User: A tyrosine on one of the target's helices sits amid alanines and glutamates, facing a nanobody. The target is a predicted HicB-family nuclease of the RNase H fold from Hyphomicrobiales, possibly just one domain of it.

Target sequence: MTVTYTIHLRPEPEGGFTVLVPALPEVVSYGETREEAVEHGREAIQAVLEYYDAEGIARPEDVVPLVERVTVAA

Starting nanobody: QVQLVESGGGVVQAGGSLRLSCAASGSGFSILIMAWYRQAPGNVRRLVAAISRKKGKTNYEDSVRGRFTISRDNAENTVSLQMNSLKPEDTAIYYCNVLYEDLDEGLFHTSWGQGTQVTVSS

The predicted pose of the binder on its target:
Amino acid sequence: MTVTYTIHLRPEPEGGFTVLVPALPEVVSYGETREEAVEHGREAIQAVLEYYDAEGIARPEDVVPLVERVTVAA
Amino acid sequence: QVQLVESGGGVVQAGGSLRLSCAASGSGFSILIMAWYRQAPGNVRRLVAAISRKKGKTNYEDSVRGRFTISRDNAENTVSLQMNSLKPEDTAIYYCNVLYEDLDEGLFHTSWGQGTQVTVSS
């Protein structure tokens, strides 16, 4: 009945968070607060899954990225 | 980018009908799905009906199937919801929603209308 997708919250210099969805790379959302960003991300995912179903596109499996820090010469 | 304007809400007695309409305006986008959601007090916003632009495929929540009809006019970027045989349980704020592609960036976005109140009295 429910499915879970990982989201990525990118803080913006002007405030708020851009929402990216690794499994659905074409999807983008935004929220002024962390809570709003998560809610908008949920809504966007729901809409895209409806689109996939309507078009006969298989829903992708969740993608959980690994996160690494690298240091480079400046 | 995409602006949505809903209309058609109001107060109606049980068994009555209402027709909601939502027009999408703006430029530089392609609409993929148009939908109606509703939110009753104390509840989360839930899908009522959706229609795809390309194939015209519809999806309805079970409680409205056979009573509500979603339709769209692709030339006008308008979606309508004909609501027949209304019940007090249909009382909610109804929101227009679109999933669209921004043609410049190729990314998918959602947009919501301001909501229109539907009240069904017994």

How do they meet?

Expert: All structures and binding outcomes here are computed, and none is measured. Numbering runs sequentially along each chain, with no antibody scheme. The tyrosine is the target's Y51, touched by binder residues L32 and I33 in CDR1 and L99 and F108 in CDR3. CDR3 also follows the target loop from E26 to V28, while CDR2 meets the target's E50, A54 and E55. Each mutant carries swaps in the binder and is compared with the working design, the best so far.

User: Does F108G leave predicted binding unchanged?

Expert: No, it drops sharply. F108 forms backbone hydrogen bonds with the target's E26 and V28 and packs against E26 and Y51. With glycine, no reliable pose emerges. Losing the ring and loosening the backbone could both contribute.

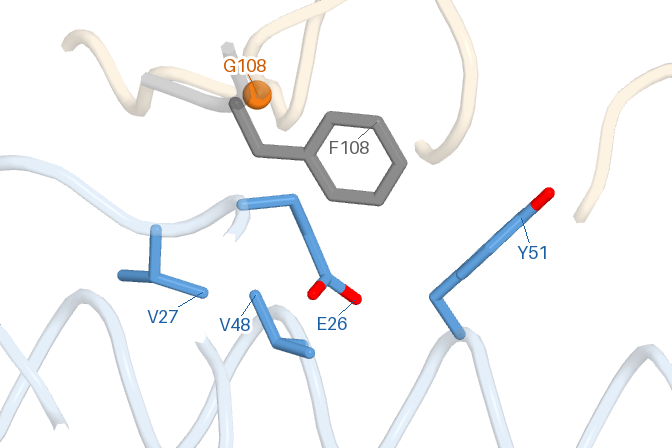
F108G laid onto the earlier pose near target E26, V27, V48 and Y51, with the old side chain gray, the new one orange and target residues blue. These views use one predicted model apiece and draw its polar contacts as dashes; some don't hold up in repeat predictions, and the text doesn't count them.

User: Categorise L99F: is it expected to enhance affinity, reduce it or be neutral?

Expert: It is predicted to reduce it greatly. L99 rests against the target's A47, V48 and Y51, a nonpolar patch on the helix. The mutant has no dependable placement, perhaps because a rigid ring fits poorly there.

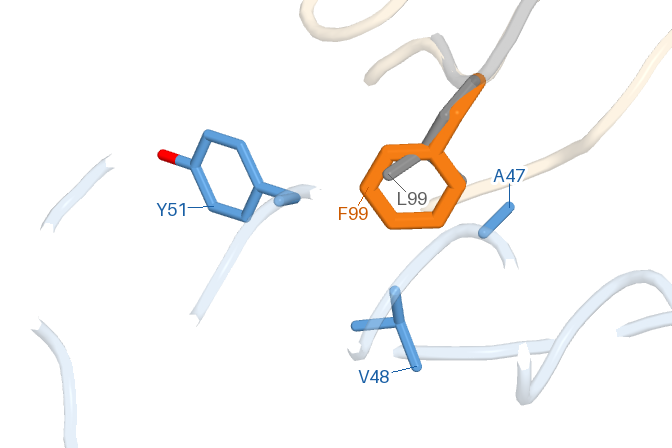
L99F beside target A47, V48 and Y51.

User: How does L107V+F108L look for binding?

Expert: Poor: predicted binding deteriorates. Binder position 107 keeps the target's V28 but loses E26. L108 retains the backbone bonds and E26 packing but misses Y51, and binder A50 loses target E50. Smaller side chains seem to cover less surface, though neither swap can be blamed alone.

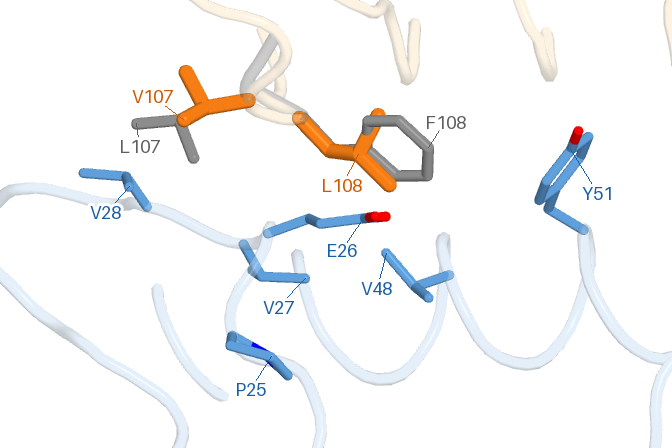
L107V+F108L with the target's P25 to V28, V48 and Y51.

User: Does A50G+G106P strengthen or weaken the modelled complex?

Expert: It weakens it. Binder A50 in CDR2 packs against target E50, while G106 in CDR3 only grazes target E26. The mutant's pose is uncertain. Removing a methyl group or stiffening CDR3 with proline could each be responsible.

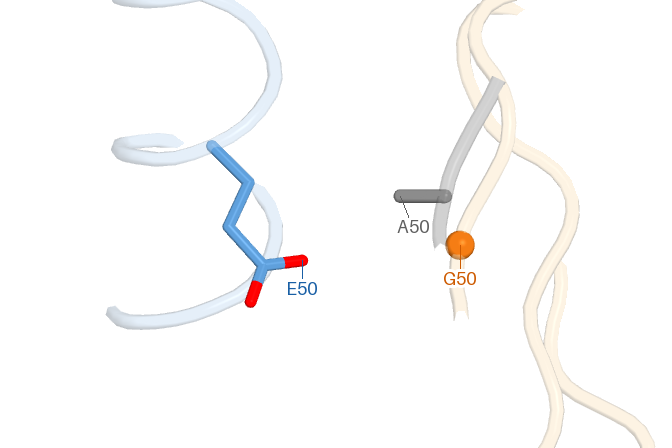
A50G next to target E50.

User: Is the I33L+K54L mutant a poorer binder than the working design?

Expert: No, it is predicted to be better, and becomes the working design. L33 keeps isoleucine's contacts with the target's E50 and Y51, while L54 merely brushes target E55, against which the lysine packed. Binder S52 now hydrogen-bonds and packs with E55, binder L47 reaches target E50, and F108 loses Y51. A slight resettling may explain the gain, which belongs to the pair.

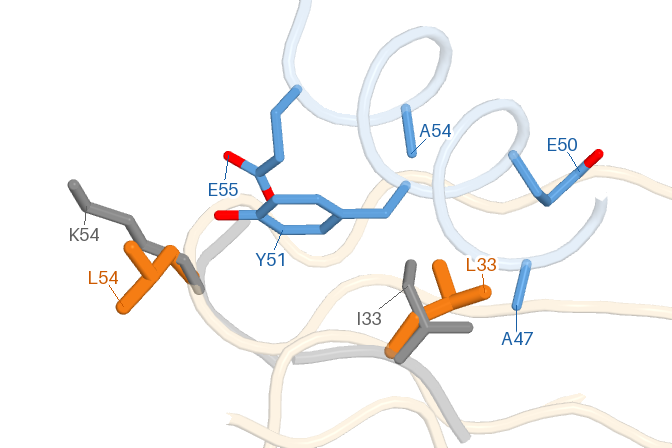
I33L+K54L with target A47, E50, Y51, A54 and E55.

User: Could T110I boost affinity?

Expert: Yes, the prediction is a boost, so it is carried forward. In CDR3, threonine touches only the target's A44, whereas isoleucine also packs against E43. Both branch near the backbone, but isoleucine's larger, nonpolar side chain probably covers the alanine and the glutamate's carbon stem better.

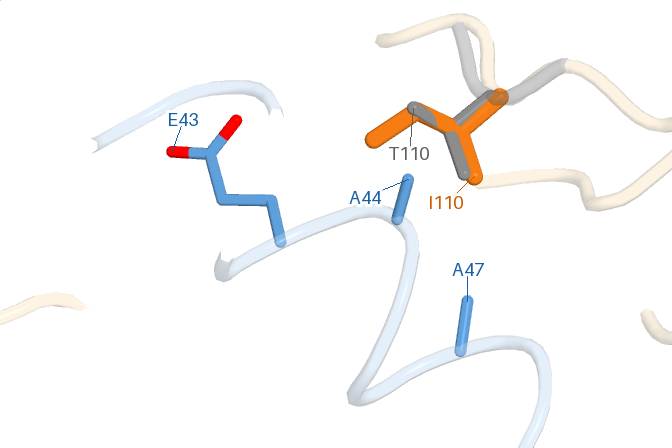
T110I near target E43, A44 and A47.

User: Does K57Y+F108H leave binding unchanged?

Expert: No, computed binding falls steeply. K57 in CDR2 leans on the target's A54, and F108 holds the target loop. No trustworthy pose remains. A more polar ring at 108 may be unwelcome, but the tyrosine could also contribute.

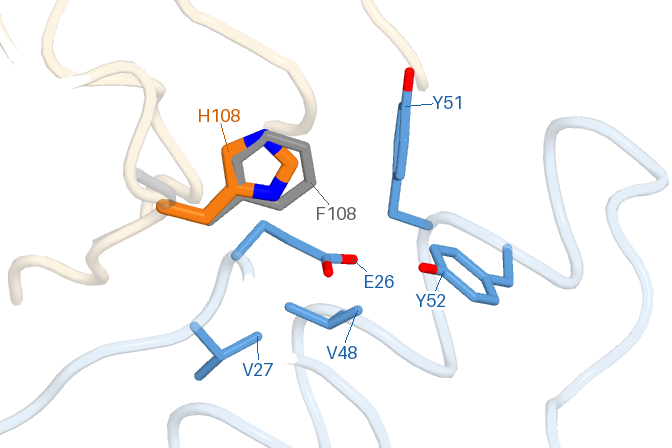
F108H among target E26, V27, V48, Y51 and Y52.

User: Which category does L33K fall into?

Expert: Strongly affinity-reducing, as predicted. Lysine keeps the contact with target Y51, forms a salt bridge with target E50 and hydrogen-bonds to the target's A47 backbone. Binder F108 gains target V48, but binder N59 loses its hydrogen bond to E50. The new bonds probably cannot repay the cost of taking a charge out of water at a spot that suits leucine.

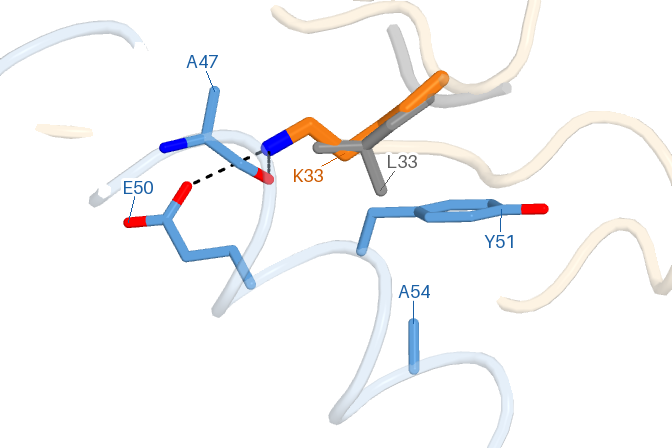
L33K with target A47, E50, Y51 and A54.

User: What is the outlook for R53F+L54A?

Expert: Promising: predicted binding improves, and both swaps join the working design. These CDR2 positions only skim the target's E55 beforehand. Afterwards, binder F53 has no lasting contact and binder A54 still skims E55, so the contacts do not explain the gain.

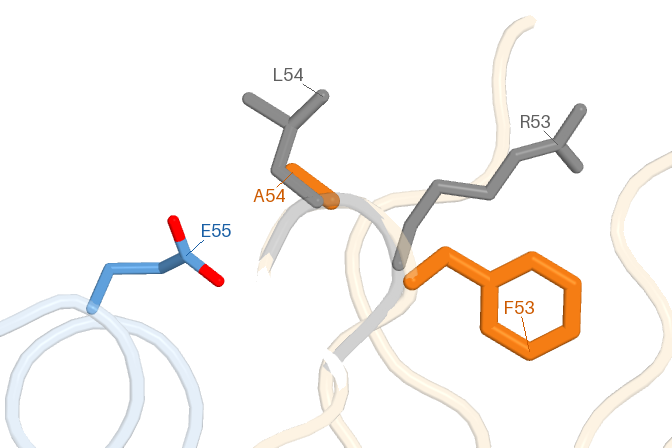
R53F+L54A near target E55.

User: Does L32Y+F108W make the complex stronger or weaker?

Expert: Much weaker in the model, and the nanobody sits differently. Binder position 32 leaves target Y51 to hydrogen-bond with the target's S29 and H40 backbone and pack against S29 and A44. W108 gives up the backbone bonds to the loop and lies against target A47. The larger rings may not fit the original arrangement.

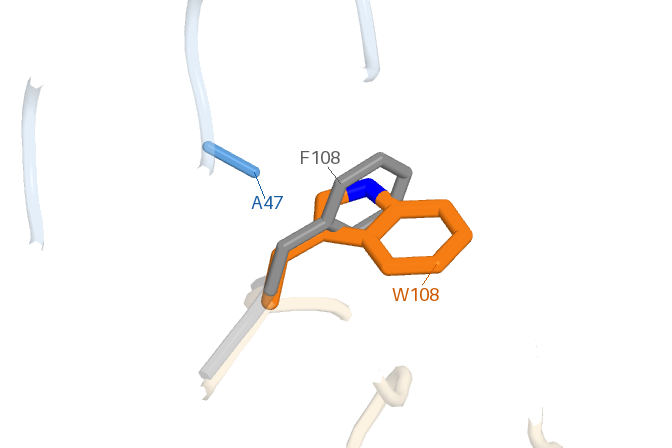
F108W near target A47, with the old binder laid onto the new pose.

User: Is L32D a poorer binder than the working design?

Expert: Yes, far poorer by prediction. L32 packs against the target's Y51, and aspartate leaves no convincing pose. A short, charged side chain is probably a poor partner for that ring, especially near the acidic E50 and E55 of the target.

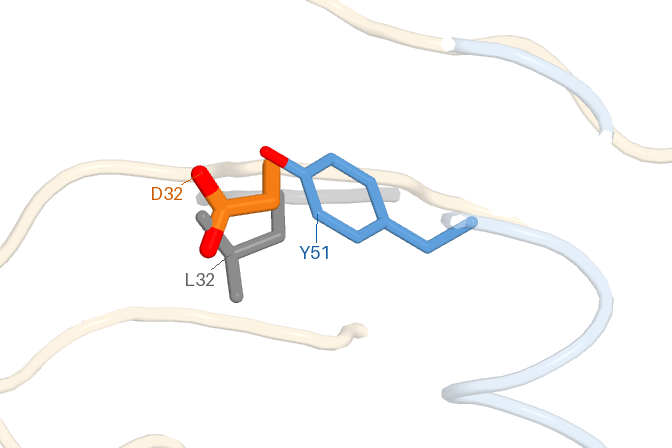
L32D beside target Y51.

User: Could L32P+A50L raise affinity?

Expert: No, predicted affinity plunges. Binder L32 and A50 ordinarily touch the target's Y51 and E50, respectively, but this mutant finds no settled placement. Proline may distort CDR1, or leucine may crowd the space alanine occupies.

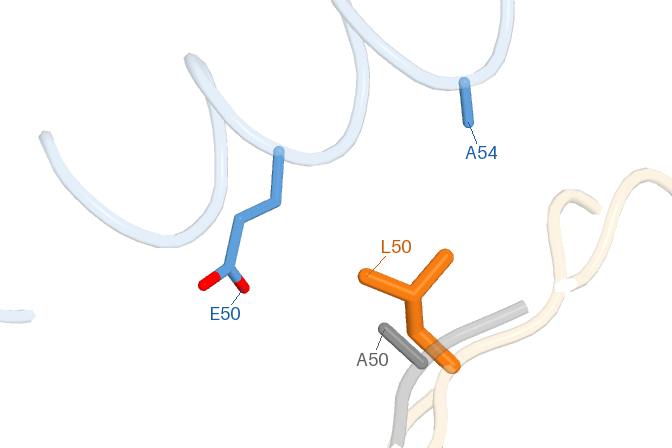
A50L with target E50 and A54.

User: Does binding stay the same with G106D+I110T?

Expert: No, it goes down in the prediction. Binder position 106 has no persistent contact as either residue. Threonine at 110 keeps target A44 but loses E43, and binder S52 stops packing against target E55. This agrees with the earlier benefit of isoleucine, although the aspartate may add a cost.

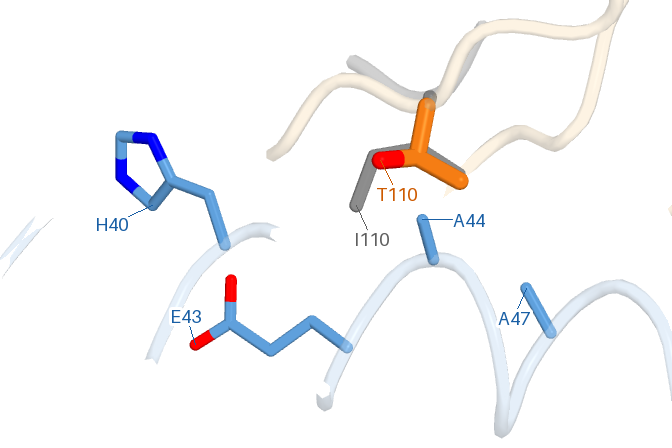
I110T near target H40, E43, A44 and A47.

User: How would you categorise L99W?

Expert: As greatly reducing predicted affinity. Leucine's fit against the target's A47, V48 and Y51 gives way to an unreliable pose. Together with the phenylalanine result, this suggests the patch has little room for an aromatic ring.

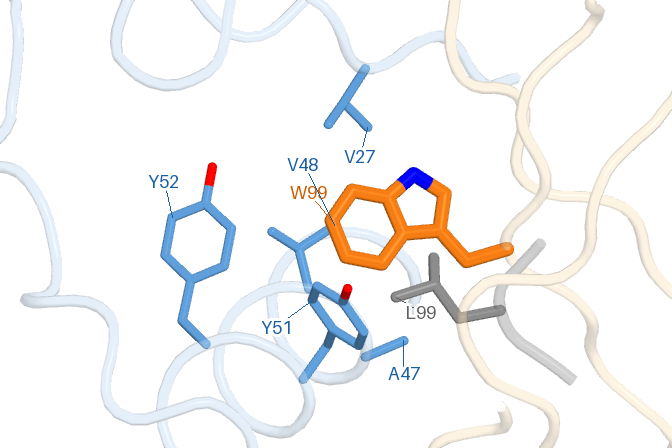
L99W among target V27, A47, V48, Y51 and Y52.

User: How does F108T look?

Expert: Very poor: modelled binding deteriorates badly. Threonine keeps the backbone bonds to the target's E26 and V28 and packs against E26 and V27, while binder K55 loses a backbone hydrogen bond to target E55. Backbone pairing alone thus seems insufficient, and phenylalanine's nonpolar bulk probably helps seat the loop.

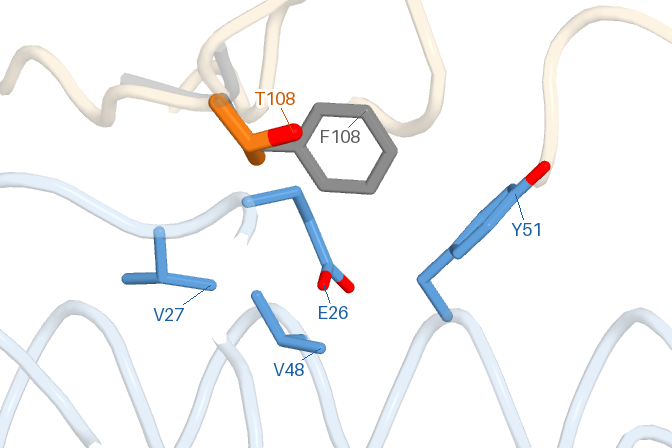
F108T with target E26, V27, V48 and Y51.

User: Does L107W strengthen or weaken the complex?

Expert: It weakens the predicted complex. Tryptophan keeps leucine's contacts with the target's E26 and V28 and adds L20 and V27. Touching more of the target does not help here, and the contacts do not show why.

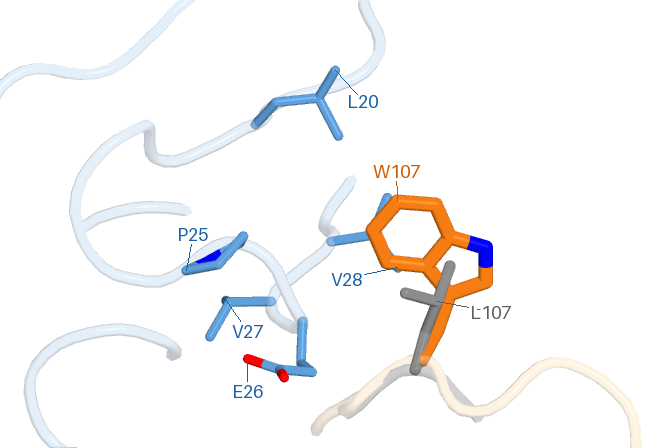
L107W beside target L20 and P25 to V28.

User: Is the F108Y mutant poorer than the working design?

Expert: Yes, it is expected to bind far less well. Only a hydroxyl is added, yet phenylalanine's hold on the target's E26 and V28 gives way to an uncertain pose. The ring tip may lack room or a partner for a polar group. Every replacement tried here, alone or paired, fares worse, suggesting that both shape and nonpolar character matter.

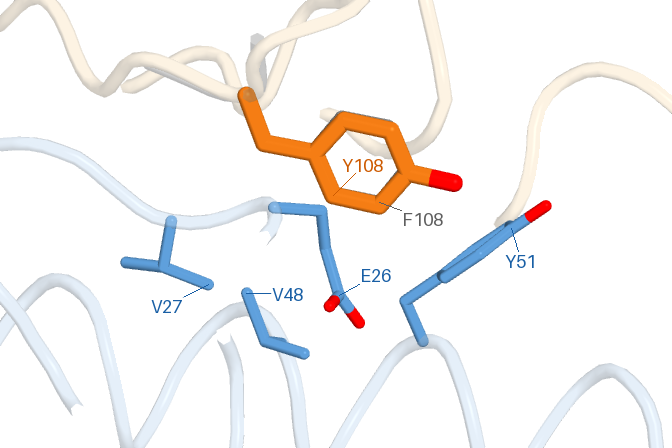
F108Y with target E26, V27, V48 and Y51.

User: Could L32Y+K57F improve affinity?

Expert: No, a large loss is predicted. Binder L32 and K57 rest on the target's Y51 and A54, respectively, and with rings at both positions no credible pose appears. Crowding is plausible, but neither swap is tested alone.

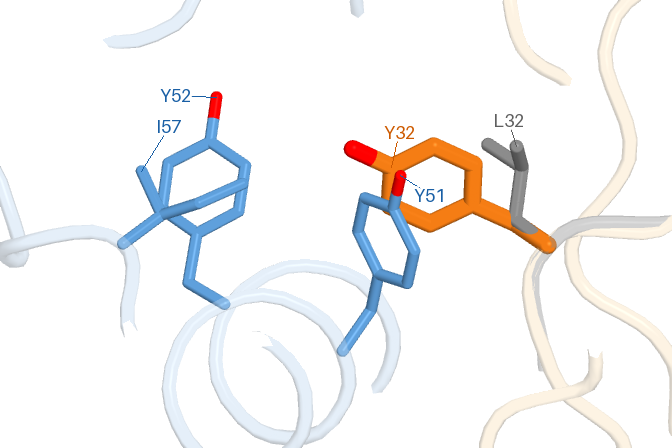
L32Y laid onto the earlier pose near target Y51, Y52 and I57.

User: Does L32Y+L33V leave binding unchanged?

Expert: No, predicted binding falls a long way, and the pose shifts. Both binder positions leave target Y51. Y32 hydrogen-bonds to the target's V28 backbone and packs against A44, while V33 also loses target E50 and only brushes E26 and V28. Every mutant containing Y32 does badly, which casts suspicion on it, though it always has a companion swap.

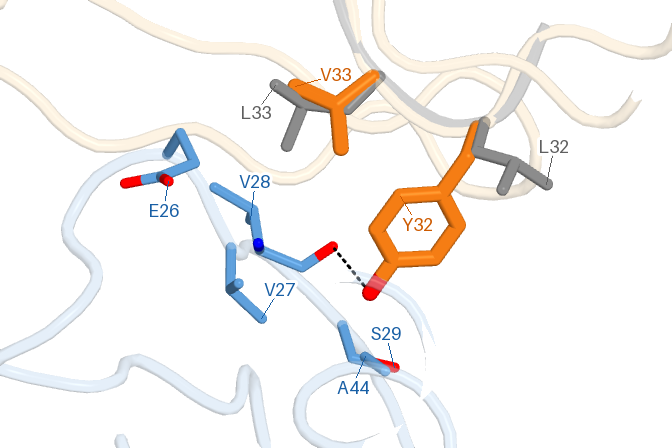
L32Y+L33V near the target's E26 to S29 and A44, with the old binder laid onto the new pose.

User: Which design is best overall?

Expert: The one carrying I33L+R53F+K54A+T110I. It is predicted to bind far better than the starting nanobody, with a confidently modelled interface.

Final sequence: QVQLVESGGGVVQAGGSLRLSCAASGSGFSILLMAWYRQAPGNVRRLVAAISFAKGKTNYEDSVRGRFTISRDNAENTVSLQMNSLKPEDTAIYYCNVLYEDLDEGLFHISWGQGTQVTVSS

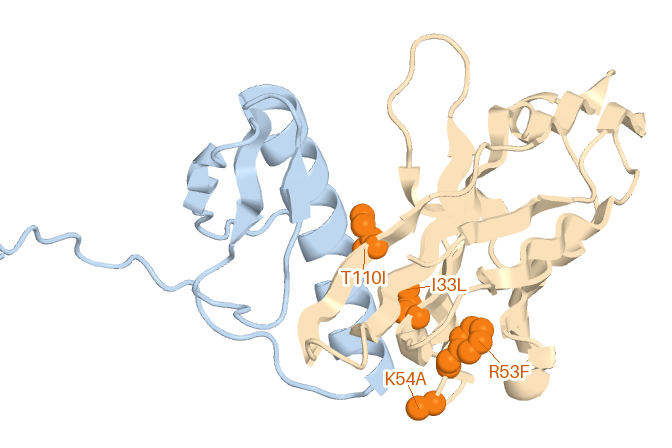
The final complex, with the target pale blue, the binder pale orange and side chains that differ from the start shown as orange spheres.

User: What does this target want from a binder?

Expert: The predictions favor moderately sized nonpolar side chains around the target's Y51: leucine at binder positions 32, 33 and 99, the last also covering target A47 and V48. Along the target's E26 to V28 loop, they favor leucine at 107 and phenylalanine at 108, whose backbone pairs with the loop. Isoleucine at 110 suits target E43 and A44.

Polar contacts surround this core, with binder S52 and K55 hydrogen-bonding to target E55, N59 to E50 and W112 to E43, though none of these is swapped. Binder A50 and K57 are worth keeping, on the weaker evidence of paired swaps. F53 and A54 in the binder are favored together, for no clear reason.

The predictions argue against charges at 32 or 33, aromatic rings at 99, tryptophan at 107 and any of the tested replacements for F108. An added salt bridge or a wider footprint can still lower predicted affinity, so fit appears to matter most.